# Substitutions in a nanobody designed against SecB

The target is the protein-export protein SecB from Alphaproteobacteria.

Target sequence: MANKKKNSNDNNLKFIINAQYLKDLSFENPRAPESLKNFSSNPTFKIDVDVKSKILSDHGQNIYEVELLIKGETKIEDDSLFVIEGSYCGIFTIENANEDILERILLIECPKFLFPFLRSIIANCTREGGFPPLMINPVDFIAMYEKKKK

Starting nanobody (VHH), numbered sequentially: QVQLQESGGGLVQPGGSLRLSCAASGFTSRINSYGWFRQAPGKEREFVAASRFRGGLLNYADSVKGRFTISTDNAKNTVYLQMNSLNSGDTAVYYCAAADEVSLSAEPEENYDYWGQGTQVTVSS

Modelled complex:
């Protein structure tokens, strides 16, 4: 066992999920019912993921909103079949984290926590649209963070 | 709507210091982050420094780490950039930016909703 007894931040980290909610959901199937006839023609999928956050509390309080945004678009050749956009949020209390730990929690751990909920919503919504459920693969939020950390 | 106004630019000798200021006005209560960018002649605008979560998280470009310091006065809705040990590579128009939310776009400029007009900093002997 490595002797990694850390500063007090590691031992006293407070991380509470106060609330979570769907903030926005948009689904468009503009070529129904014809879009349903063409779905077996090997559609292509484009998935865009973004993370936004903000502190909600006044000075001395550590309450944050983290928003996970996913846009999915399905096309056959150049014709769009459906477009889905979802925004799923959580309200988090995070205390006793230094700057580096705080950044990683907000931009990696929080969106990672929110992802399964939005993934399920997207799958259910696309199924109700008459398509096989769109099951988005797990997002590598660490890679996303490291690539965009500038 | 938020308006940003930079000040404090000018001519300075190599090794010198300047302090830029950026005053925010309008609907400023939602501002969660401030950023500084710069653009040298013939080059793309580049990120310099950011103050996110109302000062809870500070970030710097590698080229300015240890020389520049971003700080905020939330009561005055003002962000500062203290620039020390200036060299000719720091000559540029410096832009203040602000956002209501912290986001991580592949394009750093897309993280900001509001922009100032810029203030010139010239480092020459």

All structures and binding outcomes here come from prediction, and none has been measured.

## 1. E101H+V102W

The E101H+V102W variant's predicted binding falls far below that of the incumbent, the starting design. In the binder's CDR3, Glu101 lies against target Lys52 and near the like-charged Glu67, while Val102 forms a backbone-to-backbone hydrogen bond with target Ser53. The variant cannot be placed reliably on the target. Losing an acid beside lysine, or crowding the strand pairing with tryptophan, could each be responsible.

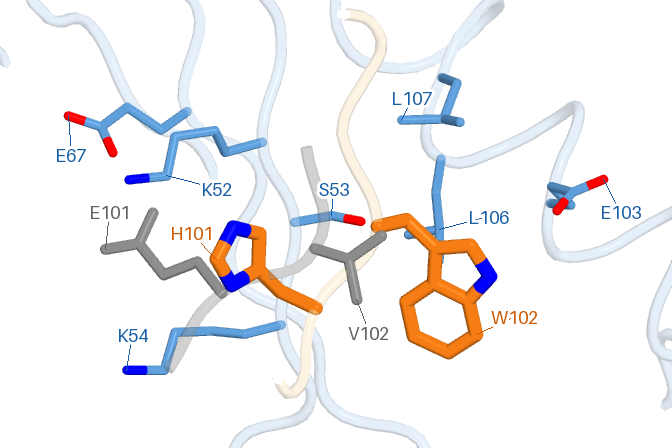
E101H+V102W near target Lys52, Ser53 and Glu67, with old side chains in gray, new ones in orange and target residues in blue. Dashes in these pictures mark polar contacts in a single prediction; the text follows the consensus of the predictions, so the two can differ.

## 2. N32G+R54H

In simulations of the complex, N32G+R54H binds far less favorably than the incumbent. Binder Asn32, in CDR1, touches target Lys54 and hydrogen-bonds to the Ile55 backbone. Binder Arg54, in CDR2, rests against that same isoleucine. Glycine removes the amide and histidine shortens the reach, which may loosen the hold on this strand, but no dependable pose emerges to show it.

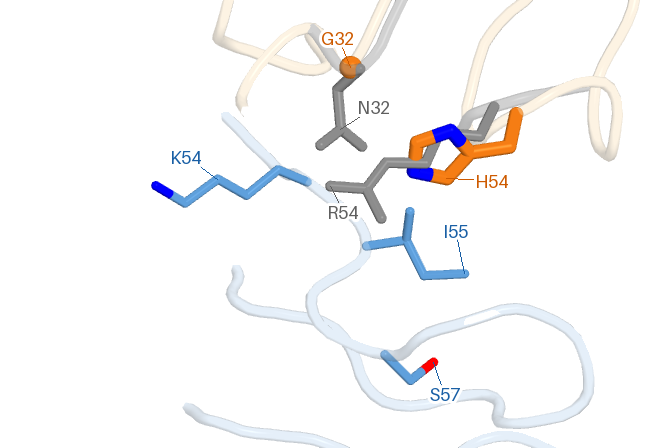
N32G+R54H laid onto the incumbent's pose, beside target Lys54 and Ile55.

## 3. R54N+E109P

The computed call for R54N+E109P is that binding is sharply down, with the binding mode unresolved. Asparagine lacks the long aliphatic stem that binder Arg54 can lay against target Ile55. Binder Glu109 has no persistent target contact, although proline there could reshape CDR3. The two effects cannot be separated.

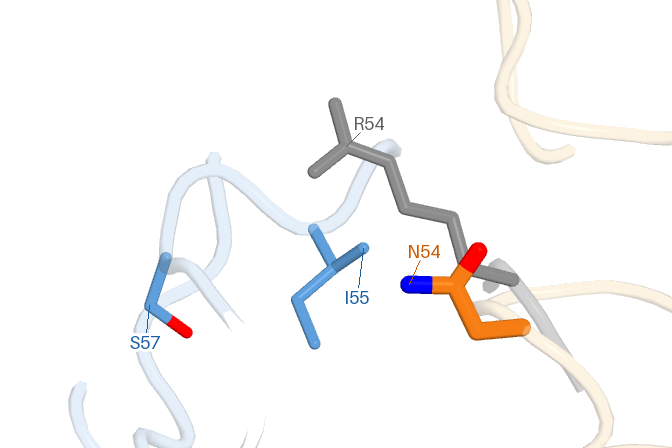
R54N laid onto the incumbent's pose, near target Ile55 and Ser57.

## 4. S103W

The S103W substitution greatly reduces predicted affinity. Binder Ser103 sits against target Lys52, directly after the strand-pairing Val102. With tryptophan, the complex no longer settles into a credible arrangement. Since this is the only substitution, a reasonable inference is that the site has little room for a large ring.

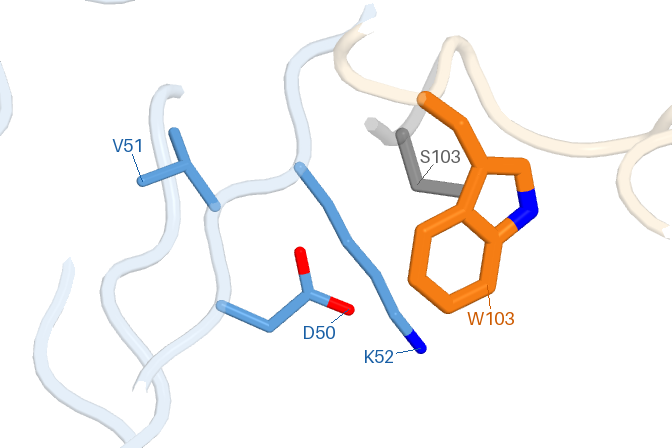
S103W beside target Asp50, Val51 and Lys52.

## 5. F53M+R54Y

In the computational screen, F53M+R54Y is predicted to weaken binding severely. Binder Phe53 nestles among target Ser53, Lys54, Ile55, Tyr64 and Leu106, a partly hydrophobic patch suited to a flat ring. Methionine gives up that shape, while tyrosine replaces the flexible Arg54 side chain next to target Ile55. The variant's placement is uncertain, and either change could be the cause.

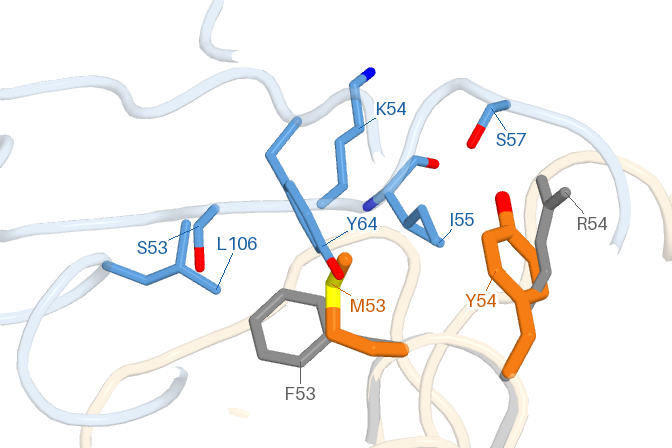
F53M+R54Y laid onto the incumbent's pose, near target Ser53, Ile55, Tyr64 and Leu106.

## 6. V102H

The V102H variant's modelled binding underperforms the incumbent by a wide margin. Histidine could in principle keep the main-chain hydrogen bond from binder Val102 to target Ser53, yet no reliable complex is found. The side chain therefore seems to matter, perhaps because compact, β-branched valine supports an extended backbone in a confined space.

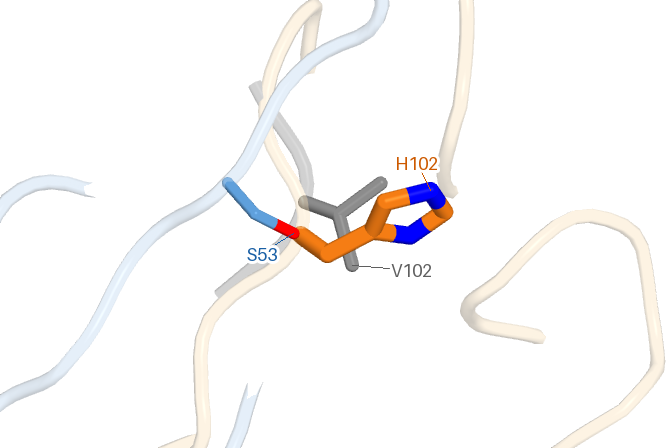
V102H next to target Ser53.

## 7. L58A+V102I

In simulations, L58A+V102I binds much less favorably than the incumbent and has no well-defined pose. Binder Leu58, in CDR2, only grazes target Glu99. Isoleucine keeps the branching of Val102 opposite target Ser53 and adds just one carbon. Even that may be too much, although truncating Leu58 could instead unsettle CDR2.

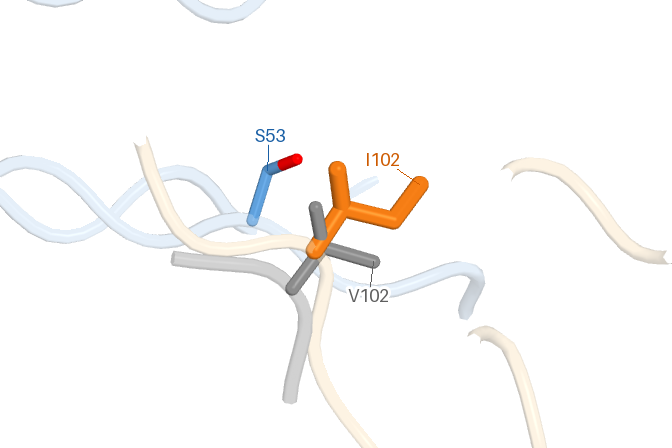
V102I next to target Ser53.

## 8. V102L+L104W

For V102L+L104W, the prediction is that binding is steeply down. Binder Leu104 contacts target Leu107 and Lys148, and its backbone hydrogen-bonds to that lysine. Tryptophan may overfill this space, while leucine adds bulk opposite target Ser53. The variant has no trustworthy pose that could show which matters, but every replacement for Val102 so far is larger and accompanies a large loss.

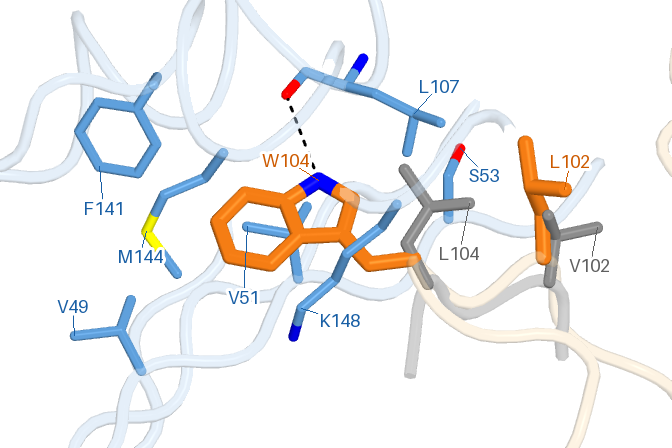
V102L+L104W among target Val51, Ser53, Leu107, Met144 and Lys148.

## 9. S103E+L104E

The S103E+L104E pair markedly reduces computed affinity. Glutamates might seem to complement target Lys52 and Lys148, which binder Ser103 and Leu104 respectively touch, but the variant fails to dock convincingly. Position 103 gains bulk, and position 104 brings a charge toward hydrophobic target Leu107. Either cost could outweigh the attraction to lysine.

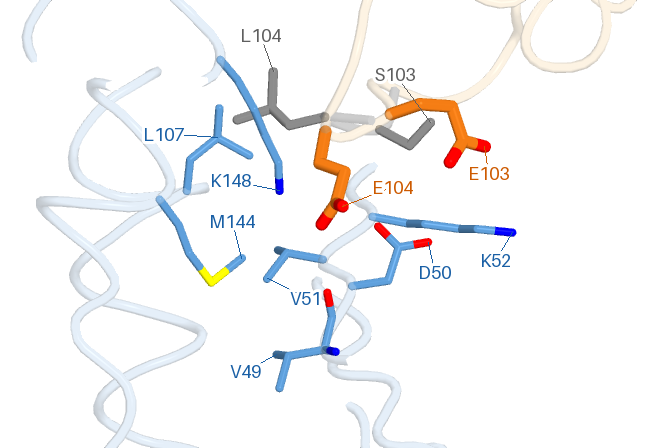
S103E+L104E near target Lys52, Leu107, Met144 and Lys148.

## 10. S105I

In the screen, S105I is predicted to strengthen binding. Binder Ser105 merely brushes target Lys148, whereas isoleucine reaches Asp50 and Val51 on the strand and Leu107 and Met144 on the helices. Neighboring binder Leu104 trades its packing against Lys148 for contact with target Leu106. The gain plausibly comes from filling a largely nonpolar site that serine leaves open. This variant becomes the incumbent.

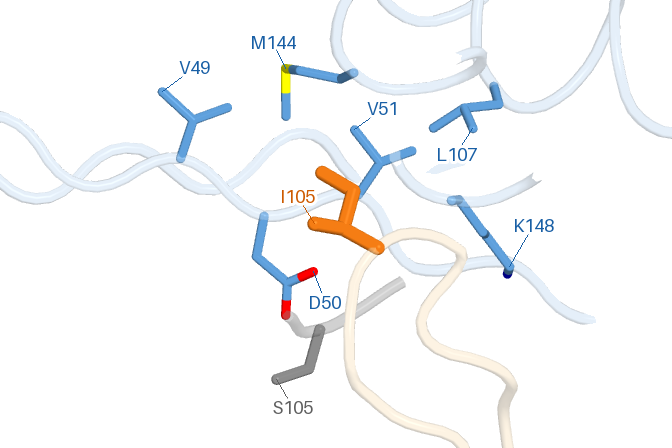
S105I among target Asp50, Val51, Leu107 and Met144.

## 11. N32Q+G56R

The N32Q+G56R variant's predicted binding outperforms the incumbent. Binder Gly56, in CDR2, makes only glancing contact with target Glu99 and Leu102. Arginine lies along Glu99 and Asp100 and forms salt bridges with Asp100 and Glu103, matching this acidic helix. Binder Gln32 still touches target Ile55 but lacks asparagine's hydrogen bond and its contact with target Lys54.

The pose also shifts. Binder Phe53 leaves target Ser53 and gains Glu103 and Leu107, and binder Leu57 reaches target Lys149. Binder Arg52 loses both its salt bridge to target Glu103 and its unfavorable proximity to Lys148. Charge pairing by Arg56 is a likely contributor, but neither substitution is tested alone. Both are carried forward.

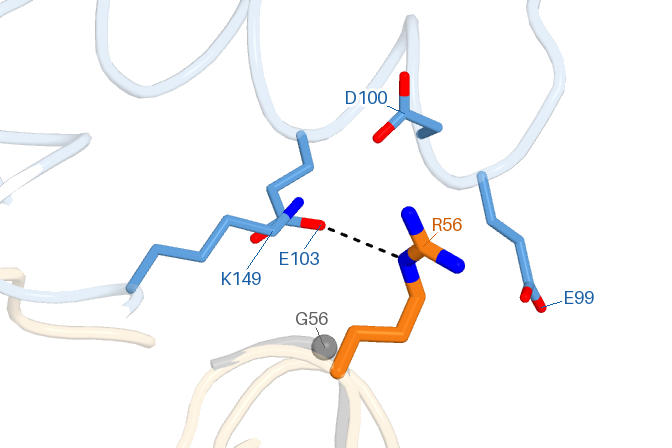
G56R near target Glu99, Asp100, Glu103 and Lys149, with the previous binder laid onto the new pose.

## 12. I105R

In simulations, I105R binds far less favorably than the incumbent. In the incumbent's pose, binder Ile105 lies against target Asp50 and hydrogen-bonds to it through the main chain. Arginine does not pair with that acid. It instead contacts target Tyr145, Lys148 and Lys149, bonding to the Tyr145 backbone but bringing its positive charge close to Lys149.

The binder moves, regaining the Arg52 salt bridge to target Glu103, while Phe53 loses target Glu103 and Leu107, and Arg56 loses its packing with Glu99. Charge repulsion and the lost strand contact probably outweigh the new bonds.

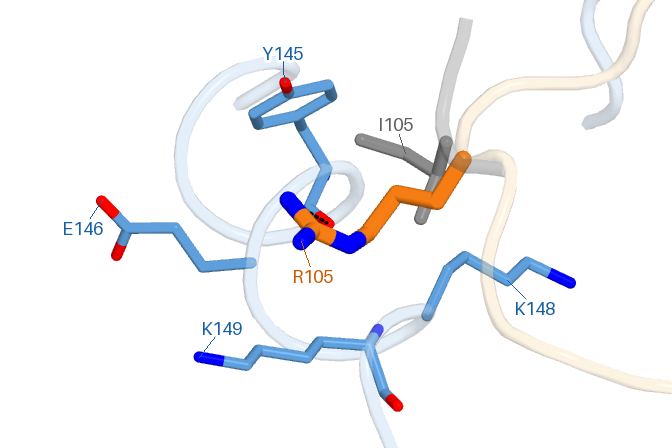
I105R near target Tyr145, Lys148 and Lys149, with the incumbent laid onto the new pose.

## 13. R56T+S103Y

The modelled call for R56T+S103Y is that binding is down substantially, and the pose is indeterminate. Threonine cannot reproduce the salt bridges from binder Arg56 to target Asp100 and Glu103. Tyrosine puts a large ring against target Lys52, where tryptophan alone was already poorly tolerated. Both changes are plausible liabilities.

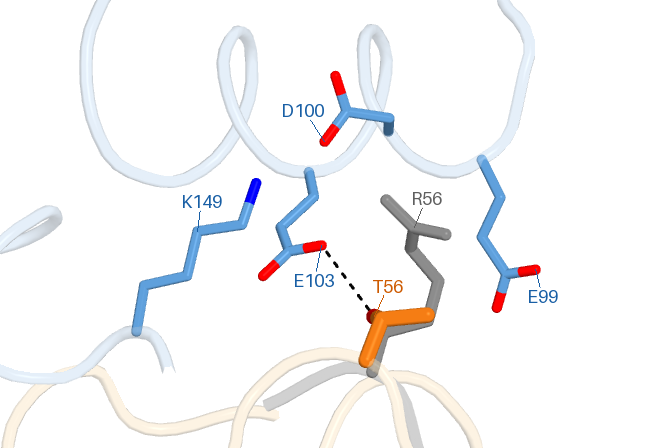
R56T near target Glu99, Asp100 and Glu103.

## 14. F53Y+L57F

The F53Y+L57F pair strongly reduces predicted affinity. Binder Phe53 contacts target Glu103, Leu106 and Leu107. Tyrosine keeps Leu106 but returns to the earlier site among target Ser53, Lys54, Ile55 and Tyr64, hydrogen-bonding to Ser53. At binder position 57, phenylalanine touches target Glu99 and Leu102, whereas leucine touched Lys149.

In this shifted pose, binder Gln32 gains a hydrogen bond to the target Ile55 backbone and Arg52 pairs with Glu103, but Arg56 loses its packing and its salt bridge to Asp100. As with I105R, drifting toward the earlier arrangement accompanies a large loss, suggesting that the helix contacts are worth more than those recovered.

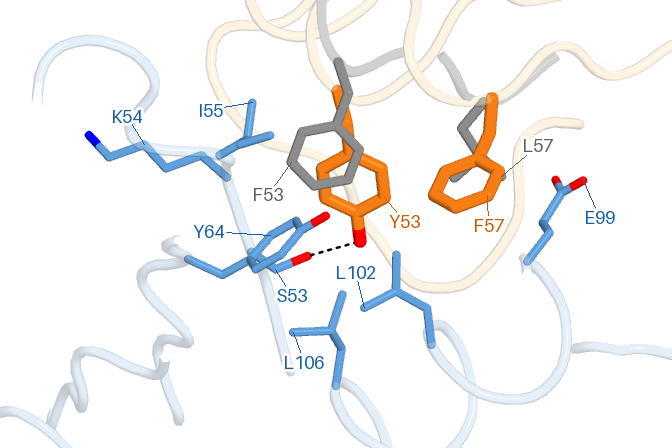
F53Y+L57F near target Ser53, Tyr64, Glu99 and Leu106, with the incumbent laid onto the new pose.

## 15. L58T+A106P

In the screen, L58T+A106P is predicted to improve binding. Binder Thr58, like the leucine it replaces, only skims target Lys148 and Lys150. In CDR3, Ala106 has no lasting contact, but proline rests against target Lys148. The binder's Arg56 backbone also gains a hydrogen bond to target Lys149, and its Asn59 meets Lys148. Proline may stiffen the loop while covering the lysine's aliphatic stem, though a contribution from threonine cannot be excluded. Both substitutions are kept.

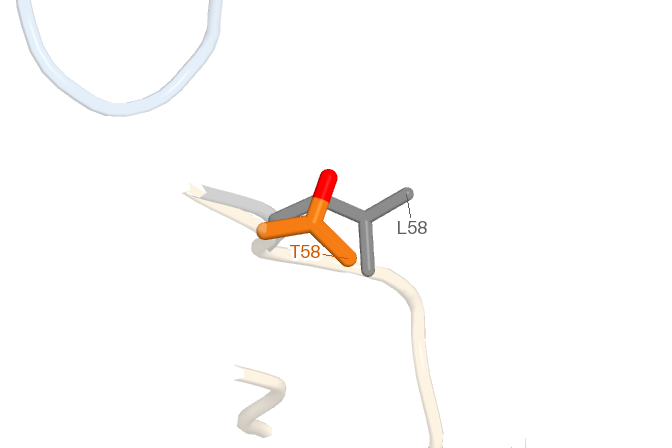
L58T, with no target residue close enough to be drawn.

## The resulting design and what SecB favors

The best design overall is variant 15, carrying N32Q+G56R+L58T+S105I+A106P. It is predicted to bind far better than the starting design, with a confidently modelled interface.

Final sequence: QVQLQESGGGLVQPGGSLRLSCAASGFTSRIQSYGWFRQAPGKEREFVAASRFRGRLTNYADSVKGRFTISTDNAKNTVYLQMNSLNSGDTAVYYCAAADEVSLIPEPEENYDYWGQGTQVTVSS

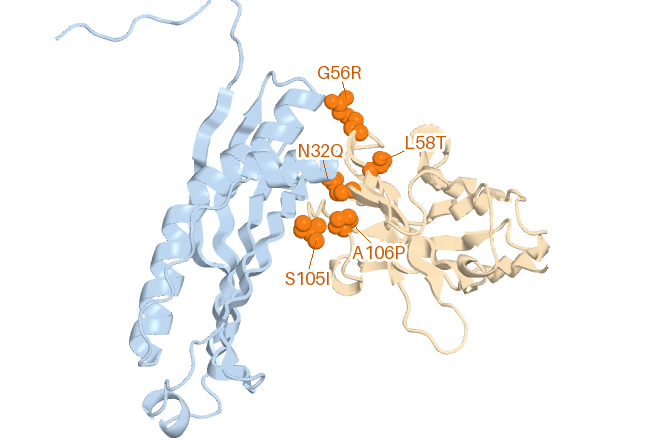
The whole final complex, with the target in pale blue, the binder in pale orange and side chains that differ from the start as orange spheres.

The predictions favor a CDR3 that runs along the target strand from Asp50 to Ser53, held by main-chain hydrogen bonds from binder Val102, Leu104 and Ile105. They favor compact valine at 102, small serine at 103 and aliphatic side chains at 104 and 105. Leu104 ends up against target Met144 and Lys148. Binder Glu101 forms a salt bridge with target Lys52, despite nearby Glu67, and Asn111 hydrogen-bonds to the same lysine.

On the helices, the predictions favor a long cation at binder position 56, where arginine pairs with target Glu99, Asp100 and Glu103, and a nonpolar ring at 53 against target Leu106 and Leu107. Target Lys148 is surrounded by complementary binder groups: Leu57 and Pro106 supply nonpolar contact, Asn59 bonds to its backbone, and Glu107 supplies a salt bridge.

The clearest things to avoid, each tested alone, are histidine at 102, tryptophan at 103 and arginine at 105. The predictions also disfavor other larger residues at 102 and 103, tryptophan or glutamate at 104, and replacing Phe53 or Arg54, although that evidence comes only from paired substitutions.